# Fitting a minibinder to a bacterial radical SAM protein

The surface covered by the binder is a patch of loops and short stretches of helix, rich in arginine and lysine, with a few hydrophobic side chains among them. It belongs to a bacterial radical SAM core domain-containing protein, possibly just one domain of it.

Target sequence: MPKSRPNPAKRNQPAHHQDNYTYLIRNSLYINLTDRCTLACQFCPKHNGTTEVKGHELYLSKRPEVEEIIGLIGNPTDYDEVVFCGYGEPTVRLKALLEIAHWVKGNGGKTRINTDGLGSLFHKRDIVPELAECIDALSVSLNAQNEAVYQQHCQPSLPNSYAAVQAFIKRASELIPDVQVSAINGLEGVDVVKCRELTEGLGAEFKQRELDIVG

Starting minibinder, 73 residues: QLQIDKDDYNEMVRLVAEGDIDQARRILDDYESQDPVIVEKLKSLLDKVENSDDKEKYAEEFIKLLKQYVLNN

Backbone model:
């Protein structure tokens, strides 16, 4: 993938919009915190070599600074939620995520993370208590009712990832008020009935999604 | 126990070769919670790459130490 044209003076300017560090979907402000991933999902734009997600160009020439993100958010009460999502896995940038989320909460905003659920495995410790201090809601994508389906669709780079995402969901359901797990109906090998049973057994709410050819 | 993702390792090697030490340091920041002691040692080597006359020596030391912690899949 070609990188966008870098701007060597970028750090000496006010918040710069050539890279899209934030983007609006309905009434929620989404944060494009990193392009780093913990999975190589067959359905994700990055695995398919695209940088556009739902009409938003998410290529990052550099990682955004916390202060740049905070400046772009402005008043977090202007939004229904501030959603940590983006092109990559936001929990990989844990320190930045926590700093921004604490700031959003301290200024009256509501926070959500959209995650693949591998943050605790990546950081080699239970990060859920830290998240619970500043995160109101978690959305975990888990398109697999068992290990074989998970390996087929997600191709995790870290060992023991399927067990780890389940442990993460269970831990999150104990500490965070709103935990939702989703699976896409229509994906080869994915049994959403079993995904729902697994999710509810872990203590979280299940959301069935439909495969959306148009977007 | 620090375990560096192979893609992150390759990216940090590329960034150091290109002289973008700030971005290499920011990737290491993500690993600080795994092993603060080793990450600080790696950051100290990056500081020497950035600030010393013997940049190639310290870049080689950085890569050698970093490679010891790369996750092999």
């Amino acid at each position: 993938m070609p990188k966008s044209r870098p701007n060597p003076a970028k750090r000496n300017q006010p918040a710069h919009h050539q890279d899209n560090y934030t983007y609006l979907i309905r009434n929620s402000l989404y944060i494009n915190l990193t392009d780093r991933c913990t999975l190589a999902c067959q359905f994700c734009p990055k695995h398919n070599g695209t940088t556009e997600v739902k009409g938003h160009e998410l290529y990052l020439s550099k990682r955004p600074e916390v202060e740049e993100i905070i400046g772009l958010i402005g008043n977090p009460t202007d939004y229904d939620e501030v959603v940590f999502c983006g092109y990559g896995e936001p929990t990989v940038r844990l320190k930045a995520l926590l700093e921004i989320a604490h700031w959003v909460k301290g200024n009256g905003g509501k926070t959500r993370i959209n995650t693949d659920g591998l943050g605790s495995l990546f950081h080699k410790r239970d990060i859920v208590p830290e998240l619970a201090e500043c995160i109101d809601a978690l959305s975990v994508s888990l398109n697999a009712q068992n290990e074989a389906v998970y390996q087929q669709h997600c191709q995790p780079s870290l060992p023991n990832s399927y067990a780890a995402v389940q442990a993460f969901i269970k831990r999150a359901s104990e500490l965070i008020p709103d935990v939702q797990v989703s699976a896409i109906n229509g994906l080869e090998g994915v049994d959403v009935v079993k995904c729902r049973e697994l999710t509810e057994g872990l203590g979280a709410e299940f959301k069935q999604r439909e495969l959306d050819i148009v977007g | 126990q620090l375990q560096i993702d192979k893609d992150d390792y390759n990216e940090m090697v590329r960034l150091v070769a290109e002289g973008d030490i700030d971005q290499a340091r920011r990737i290491l920041d993500d690993y600080e919670s795994q092993d603060p002691v080793i990450v600080e040692k790696l950051k100290s080597l990056l500081d020497k790459v950035e600030n010393s006359d013997d940049k190639e020596k310290y870049a080689e030391e950085f890569i050698k130490l970093l490679k010891q912690y790369v996750l092999n899949n």

All structures and changes in binding described here are computed predictions, not measurements. Each candidate is made from the parent, the best design so far, and compared with it. Mutations are always in the binder.

## The N-terminal loop and helix 2

Candidate 1. The starting design has no reliably modelled position on the target. Do Gln3 to Ser and Asp5 to Leu in the N-terminal loop, with Gln23 to Tyr in helix 2, give the target a stronger predicted partner?

Result: Yes, a far stronger one, which becomes the parent. Leu5 rests on target Val92 and Phe122, while Ser3 grazes target Lys124. Tyr23 lies against target Lys62 and Arg63 and hydrogen-bonds to the Arg63 backbone. Leucine and tyrosine may supply two separate anchors, though no single mutation can be credited.

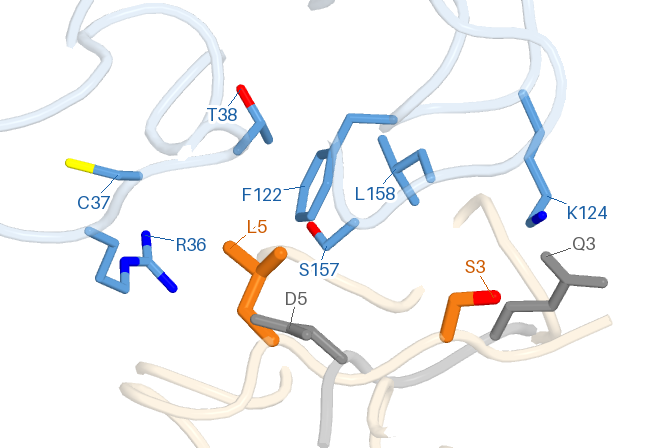
Asp5 to Leu and Gln3 to Ser near target Thr38, Phe122 and Lys124, with old side chains gray, new ones orange and target residues blue. Dashes in these pictures mark polar contacts in a single prediction; the text goes by what most predictions agree on, which may be fewer bonds.

Candidate 2. The backbone of Gln1 hydrogen-bonds to target Lys124. In helix 2, Asp30 forms a salt bridge with target Arg63, and Gln34 touches target Phe122 and Lys124, bonding to the Phe122 backbone. Do Gln1 to Asp, Asp30 to Gln and Gln34 to Pro weaken predicted binding?

Result: Yes, greatly, and no dependable complex emerges. Glutamine lacks the charge for a salt bridge, and proline may distort the helix.

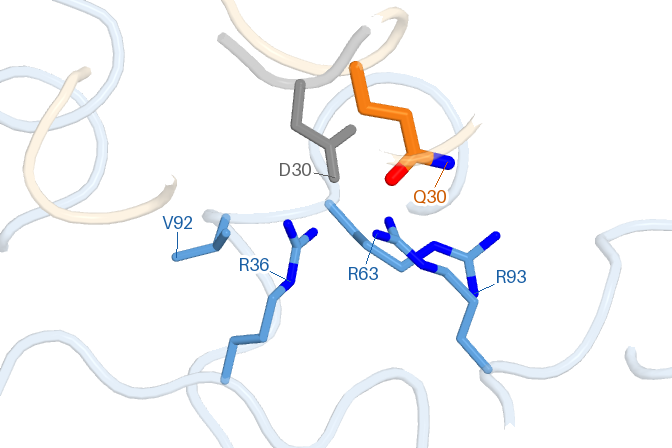
Asp30 to Gln, overlaid on the parent's pose, with target Arg36, Arg63 and Arg93.

Candidate 3. Leu5 and Tyr23 hold their contacts from candidate 1, and Ile27 in helix 2 leans on target Arg63. Are Leu5 to Glu, Tyr23 to Leu and Ile27 to Leu expected to increase affinity?

Result: No, a large decrease is expected, and the binder's placement becomes uncertain. Glutamate probably suits the hydrophobic spot poorly, while leucine has neither tyrosine's ring nor its hydroxyl.

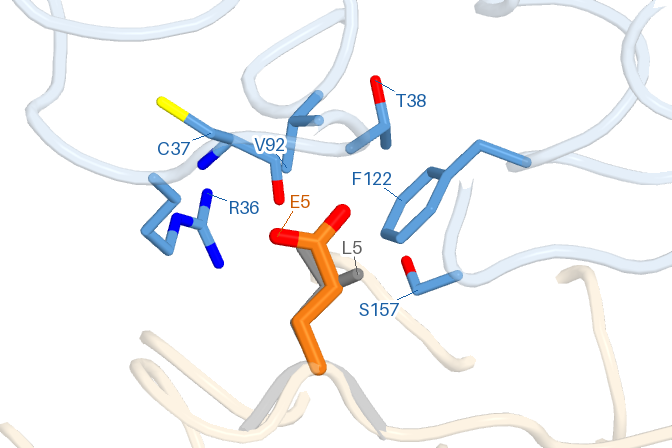
Leu5 to Glu, overlaid on the parent's pose, with target Val92 and Phe122.

## Helix 4

Candidate 4. Gln68 makes no lasting contact with the target. Were the binder to carry Gln68 to Lys, how would it fare in the model?

Result: Likely better, so this becomes the parent. Lys68 has no steady target partner either, but the backbone of binder Arg26 gains a hydrogen bond to target Arg63, and binder Ser33 settles against target Arg125. The effect appears indirect, and the contacts do not reveal its cause.

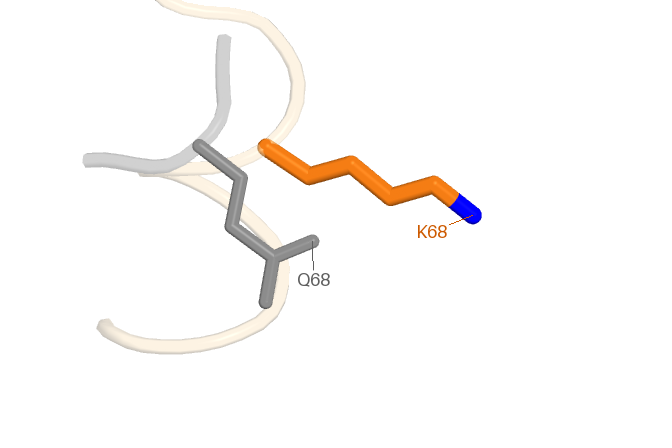
Gln68 to Lys, with no target residue near enough to draw.

## The face formed by helices 1 and 2

Candidate 5. Asp7 in helix 1 touches target Arg36 and pairs with target Lys46. In helix 2, Ile27 brushes target Arg63 and Tyr31 rests on target Phe122. Is predicted binding gained or reduced with Asp7 to Val, Ile27 to Val and Tyr31 to Leu?

Result: Sharply reduced, with no trustworthy pose. Losing a salt bridge and an aromatic contact together may be responsible.

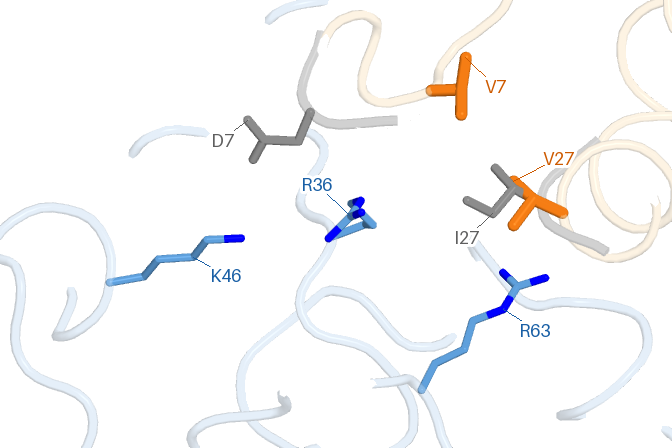
Asp7 to Val and Ile27 to Val, overlaid on the parent's pose, with target Arg36, Lys46 and Arg63.

Candidate 6. Asp8 and Glu11 in helix 1 both form salt bridges with target Arg36, and Tyr23 lies on target Lys62 and Arg63. Do Asp8 to Asn, Glu11 to Asp and Tyr23 to Pro tighten or loosen the modelled complex?

Result: They loosen it greatly, leaving the pose unresolved. One acid is neutralized and another shortened, while proline removes the ring and may disturb helix 2.

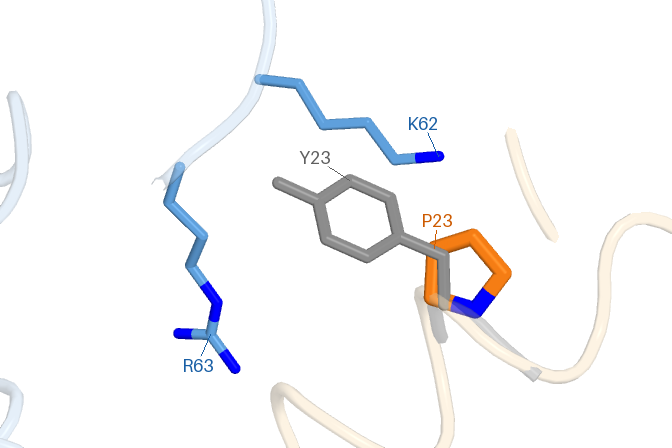
Tyr23 to Pro, overlaid on the parent's pose, with target Lys62 and Arg63.

Candidate 7. Leu5 sits on target Val92 and Phe122. Arg26 bonds to target Arg63 and pairs with target Glu65, while Asp30 pairs with target Arg63 and touches Arg93. Do Leu5 to Glu, Arg26 to Lys and Asp30 to Glu make a stronger predicted partner?

Result: No, a much weaker one that the model cannot place reliably. Both helix mutations preserve charge, so suspicion falls on Glu5, though altered reach could also matter.

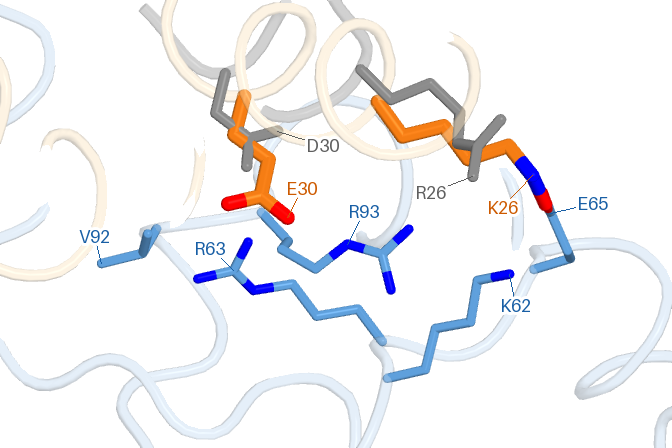
Asp30 to Glu and Arg26 to Lys, with target Arg63, Glu65 and Arg93.

Candidate 8. Asp8 pairs with target Arg36, and Ser33 hydrogen-bonds to target His123 and touches Arg125. Leu71, in the C-terminal loop, rests on target Ser157 and Leu158. Do Asp8 to Trp, Ser33 to Leu and Leu71 to Ile weaken predicted binding?

Result: Yes, by a wide margin, and no clear pose remains. Bulky hydrophobic groups replace two small polar ones, plausibly costing bonds and crowding the interface.

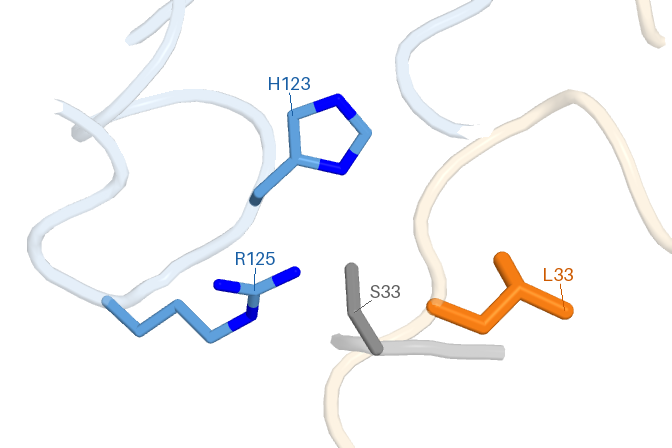
Ser33 to Leu, overlaid on the parent's pose, with target His123 and Arg125.

Candidate 9. Along helix 2, Asp30 pairs with target Arg63, Glu32 grazes target Lys95, and Gln34 lies along target Phe122, His123 and Lys124. Are Asp30 to Gly, Glu32 to Arg and Gln34 to Arg expected to raise affinity?

Result: No, a steep fall is expected, without a credible pose. The helix becomes more positive beside a basic surface, which probably repels it, and glycine may destabilize it.

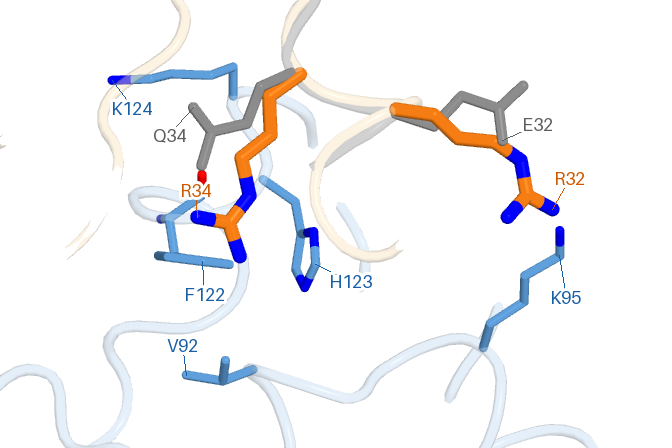
Gln34 to Arg and Glu32 to Arg, overlaid on the parent's pose, with target Lys95, Phe122 and Lys124.

Candidate 10. Gln1 barely reaches target Lys124, Leu5 covers target Val92 and Phe122, and Asp8 pairs with target Arg36. How would a binder with Gln1 to Trp, Leu5 to Lys and Asp8 to Trp fare in the model?

Result: Likely far worse, with its position undetermined. Lysine brings charge to a hydrophobic spot and Trp8 cannot form a salt bridge, so either could be at fault.

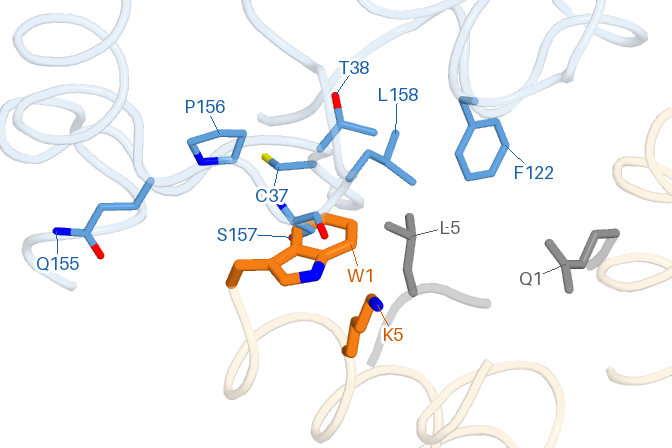
Gln1 to Trp and Leu5 to Lys, overlaid on the parent's pose, with target Thr38, Phe122 and Leu158.

Candidate 11. Asp7 pairs with target Lys46, Glu11 pairs with target Arg36, and Leu71 rests on target Ser157 and Leu158. Is predicted binding gained or reduced with Asp7 to Glu, Glu11 to Ser and Leu71 to Glu?

Result: Heavily reduced, and the model finds no convincing arrangement. Position 7 stays acidic, so the lost charge at 11 and lost hydrophobic packing at 71 are likelier causes.

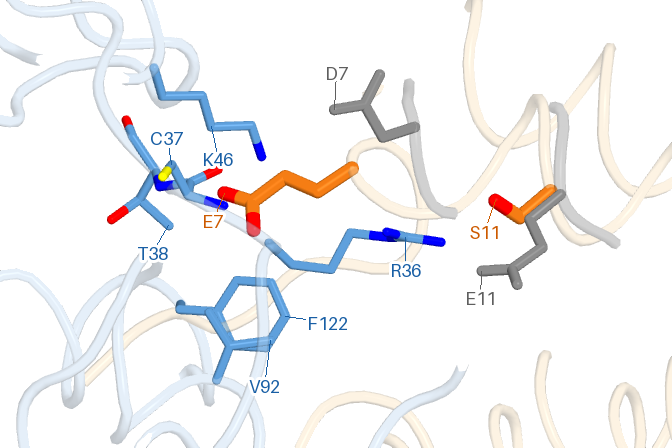
Asp7 to Glu and Glu11 to Ser, overlaid on the parent's pose, with target Arg36 and Lys46.

Candidate 12. Leu5 and Tyr31 both touch target Phe122, and Ile27 skims target Arg63. Do Leu5 to Glu, Ile27 to Leu and Tyr31 to Arg tighten or loosen the modelled complex?

Result: They loosen it severely, and the pose becomes unreliable. Two hydrophobic neighbors of Phe122 turn into charged residues, which probably cover its ring less well.

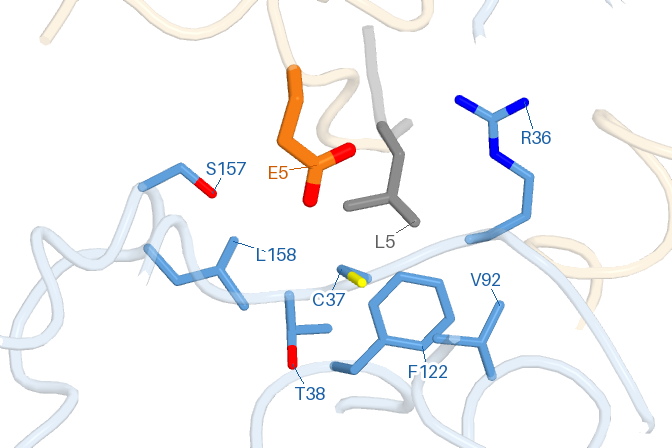
Leu5 to Glu, with target Thr38, Val92 and Phe122.

## The helix 1 edge

Candidate 13. Asp7 touches target Arg36 and forms a salt bridge with target Lys46. Does Asp7 to Glu alone give the target a stronger predicted partner?

Result: No, a roughly equivalent one, so the parent stays. Glu7 keeps both contacts, and its backbone adds a hydrogen bond to target Arg36. Either acid seems able to reach the flexible lysine.

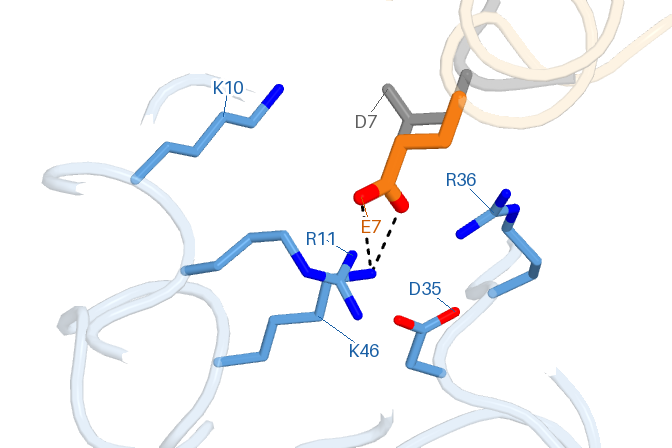
Asp7 to Glu, with target Asp35, Arg36 and Lys46.

Candidate 14. Asp7 still contacts target Arg36 and Lys46, whereas Asn10 in helix 1 and Glu40 in helix 3 have no regular target partner. Do Asp7 to Glu, Asn10 to Lys and Glu40 to Lys weaken predicted binding?

Result: No, it is far stronger, and all three enter the new parent. The pose shifts, with Glu7 still paired to target Lys46. Leu5 trades target Val92 for Thr38, and Glu11 switches from target Arg36 to Arg63. Tyr23 gains a hydrogen bond to Arg63 as Arg26 loses one. Since Glu7 alone made little difference, one or both lysines probably contribute, though neither holds a steady target contact and the mechanism is unclear.

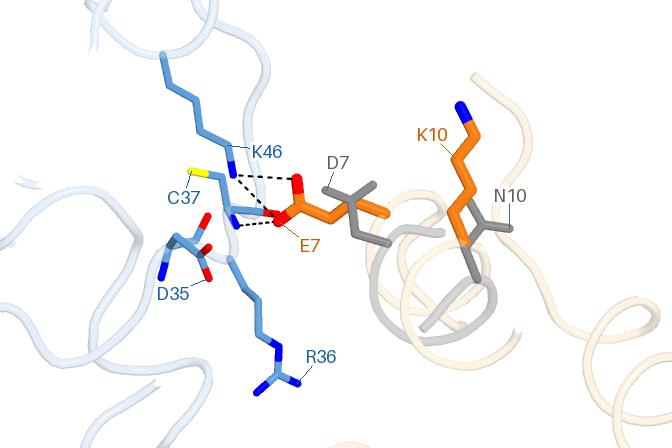
Asp7 to Glu and Asn10 to Lys, with target Arg36 and Lys46.

Candidate 15. Glu11 now forms a salt bridge with target Arg63. Is Glu11 to Tyr expected to increase affinity?

Result: No, a large decrease is expected. Tyr11 hydrogen-bonds to the backbone of target Ser61, and Leu5 leaves target Thr38. Binder Asp8 and Asp20 gain salt bridges with target Arg63 and Lys62 respectively, yet these do not compensate. This single mutation suggests that glutamate's charge and reach matter here.

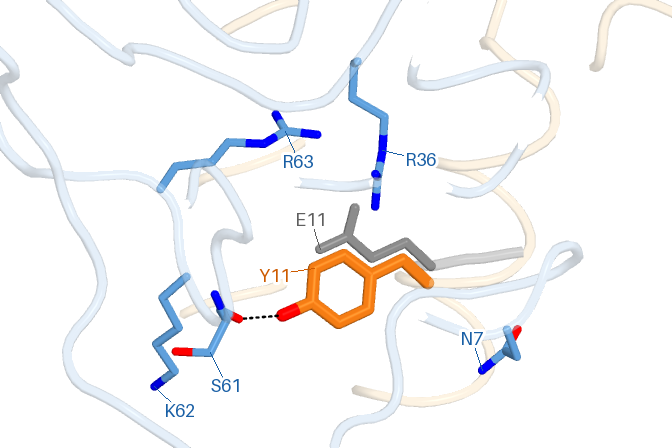
Glu11 to Tyr, with target Ser61, Lys62 and Arg63.

## Helix 2 and the terminal loops

Candidate 16. Tyr23 lies on target Lys62 and Arg63, Gln34 runs along target Phe122 to Lys124, and Leu71 touches target Ser157 and Leu158. Were the binder to carry Tyr23 to Glu, Gln34 to Asp and Leu71 to Glu, how would it fare in the model?

Result: Likely much worse. Asp34 bonds to target His123 and pairs with Arg125, but Glu23 only grazes target Arg63 and Glu71 has no stable contact. The pose shifts, breaking the salt bridges of binder Glu11 and Asp30. Added negative charge apparently cannot replace the lost packing, even on this basic surface.

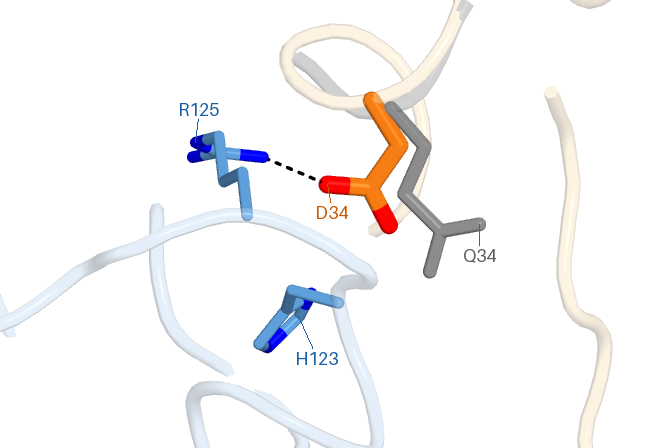
Gln34 to Asp, with the parent laid onto the candidate's pose, beside target His123 and Arg125.

Candidate 17. Glu11 pairs with target Arg63, Asp30 pairs with target Arg36, and Ile27 lightly touches both arginines. Is predicted binding gained or reduced with Glu11 to Gln, Ile27 to Val and Asp30 to Gln?

Result: Greatly reduced, with no well-defined complex. Amides can hydrogen-bond but carry no charge, so losing both salt bridges is a plausible cause.

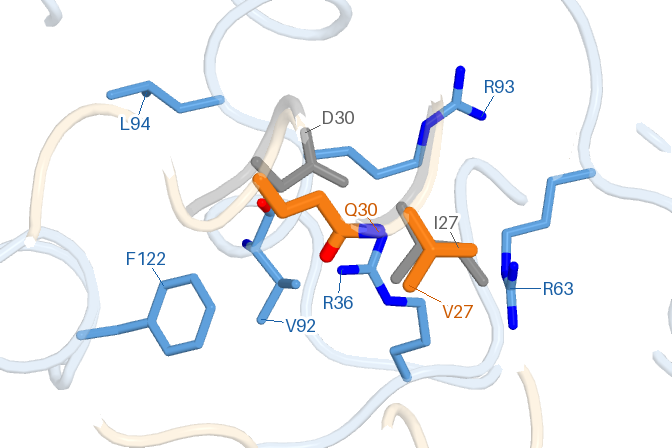
Asp30 to Gln and Ile27 to Val, overlaid on the parent's pose, with target Arg36, Arg63 and Arg93.

Candidate 18. Leu5 rests on target Thr38 and Phe122, Ala17 in helix 1 brushes target Met1 and Pro2, and Arg26 pairs with target Glu65. Do Leu5 to Ile, Ala17 to Glu and Arg26 to Lys tighten or loosen the modelled complex?

Result: They loosen it greatly. Lys26 keeps its salt bridge, but Ile5 and Glu17 make no lasting contact. In the shifted pose, binder Ile4 takes up target Phe122 and Asp30 loses its bridge to target Arg36. Isoleucine branches closer to the backbone than leucine, so shape may matter at position 5, though this mutation is not isolated.

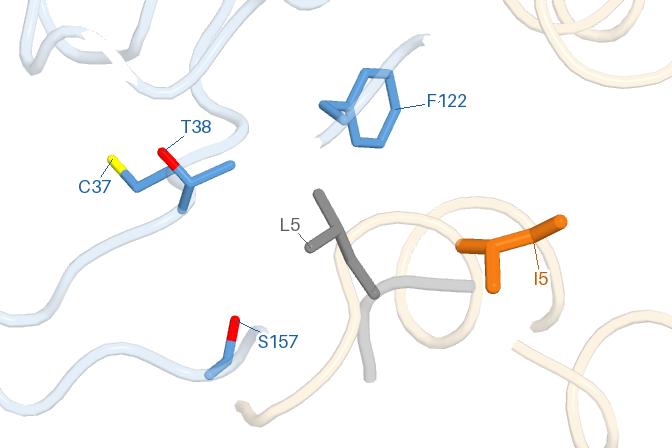
Leu5 to Ile, with target Thr38, Phe122 and Ser157.

## What this surface asks of a binder

Candidate 14 is the best design overall, with a confidently modelled interface and far stronger predicted binding than the start. It carries Ser3, Leu5, Glu7, Lys10, Tyr23, Lys40 and Lys68.

Final sequence: QLSILKEDYKEMVRLVAEGDIDYARRILDDYESQDPVIVKKLKSLLDKVENSDDKEKYAEEFIKLLKKYVLNN

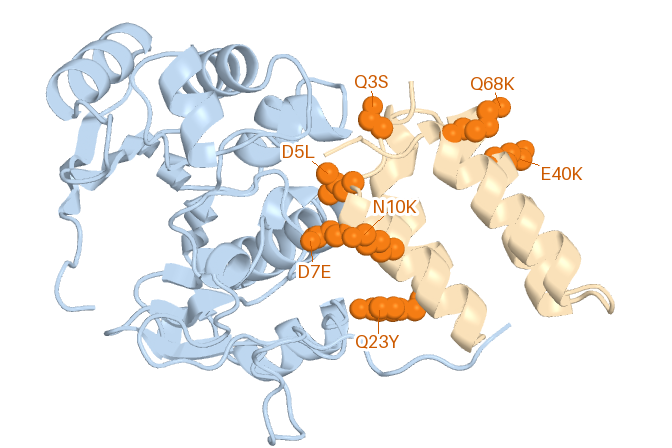
The whole final complex, with the target pale blue, the binder pale orange and side chains that differ from the start as orange spheres.

The predictions favor hydrophobic cover for target Phe122, supplied by binder Leu5 and Tyr31, and a second anchor where Tyr23 packs against target Lys62 and Arg63. Binder Leu71 adds packing on target Ser157 and Leu158.

They also favor well-placed charges: binder Asp or Glu at 7 for target Lys46, Asp8 and Asp30 for target Arg36, Glu11 for target Arg63, and Arg26 for target Glu65. Polar binder residues Ser3, Ser33 and Gln34 hydrogen-bond along target Phe122 to Arg125. Away from the interface, the model favors Lys68 and, with Glu7, the Lys10 and Lys40 pair.

The predictions discourage charge at binder positions 5, 23, 31 and 71, removal of the interface acids, and proline or glycine in helix 2. Most of these warnings come from combined mutations, so they remain inferences, and the most direct evidence is for keeping Glu11.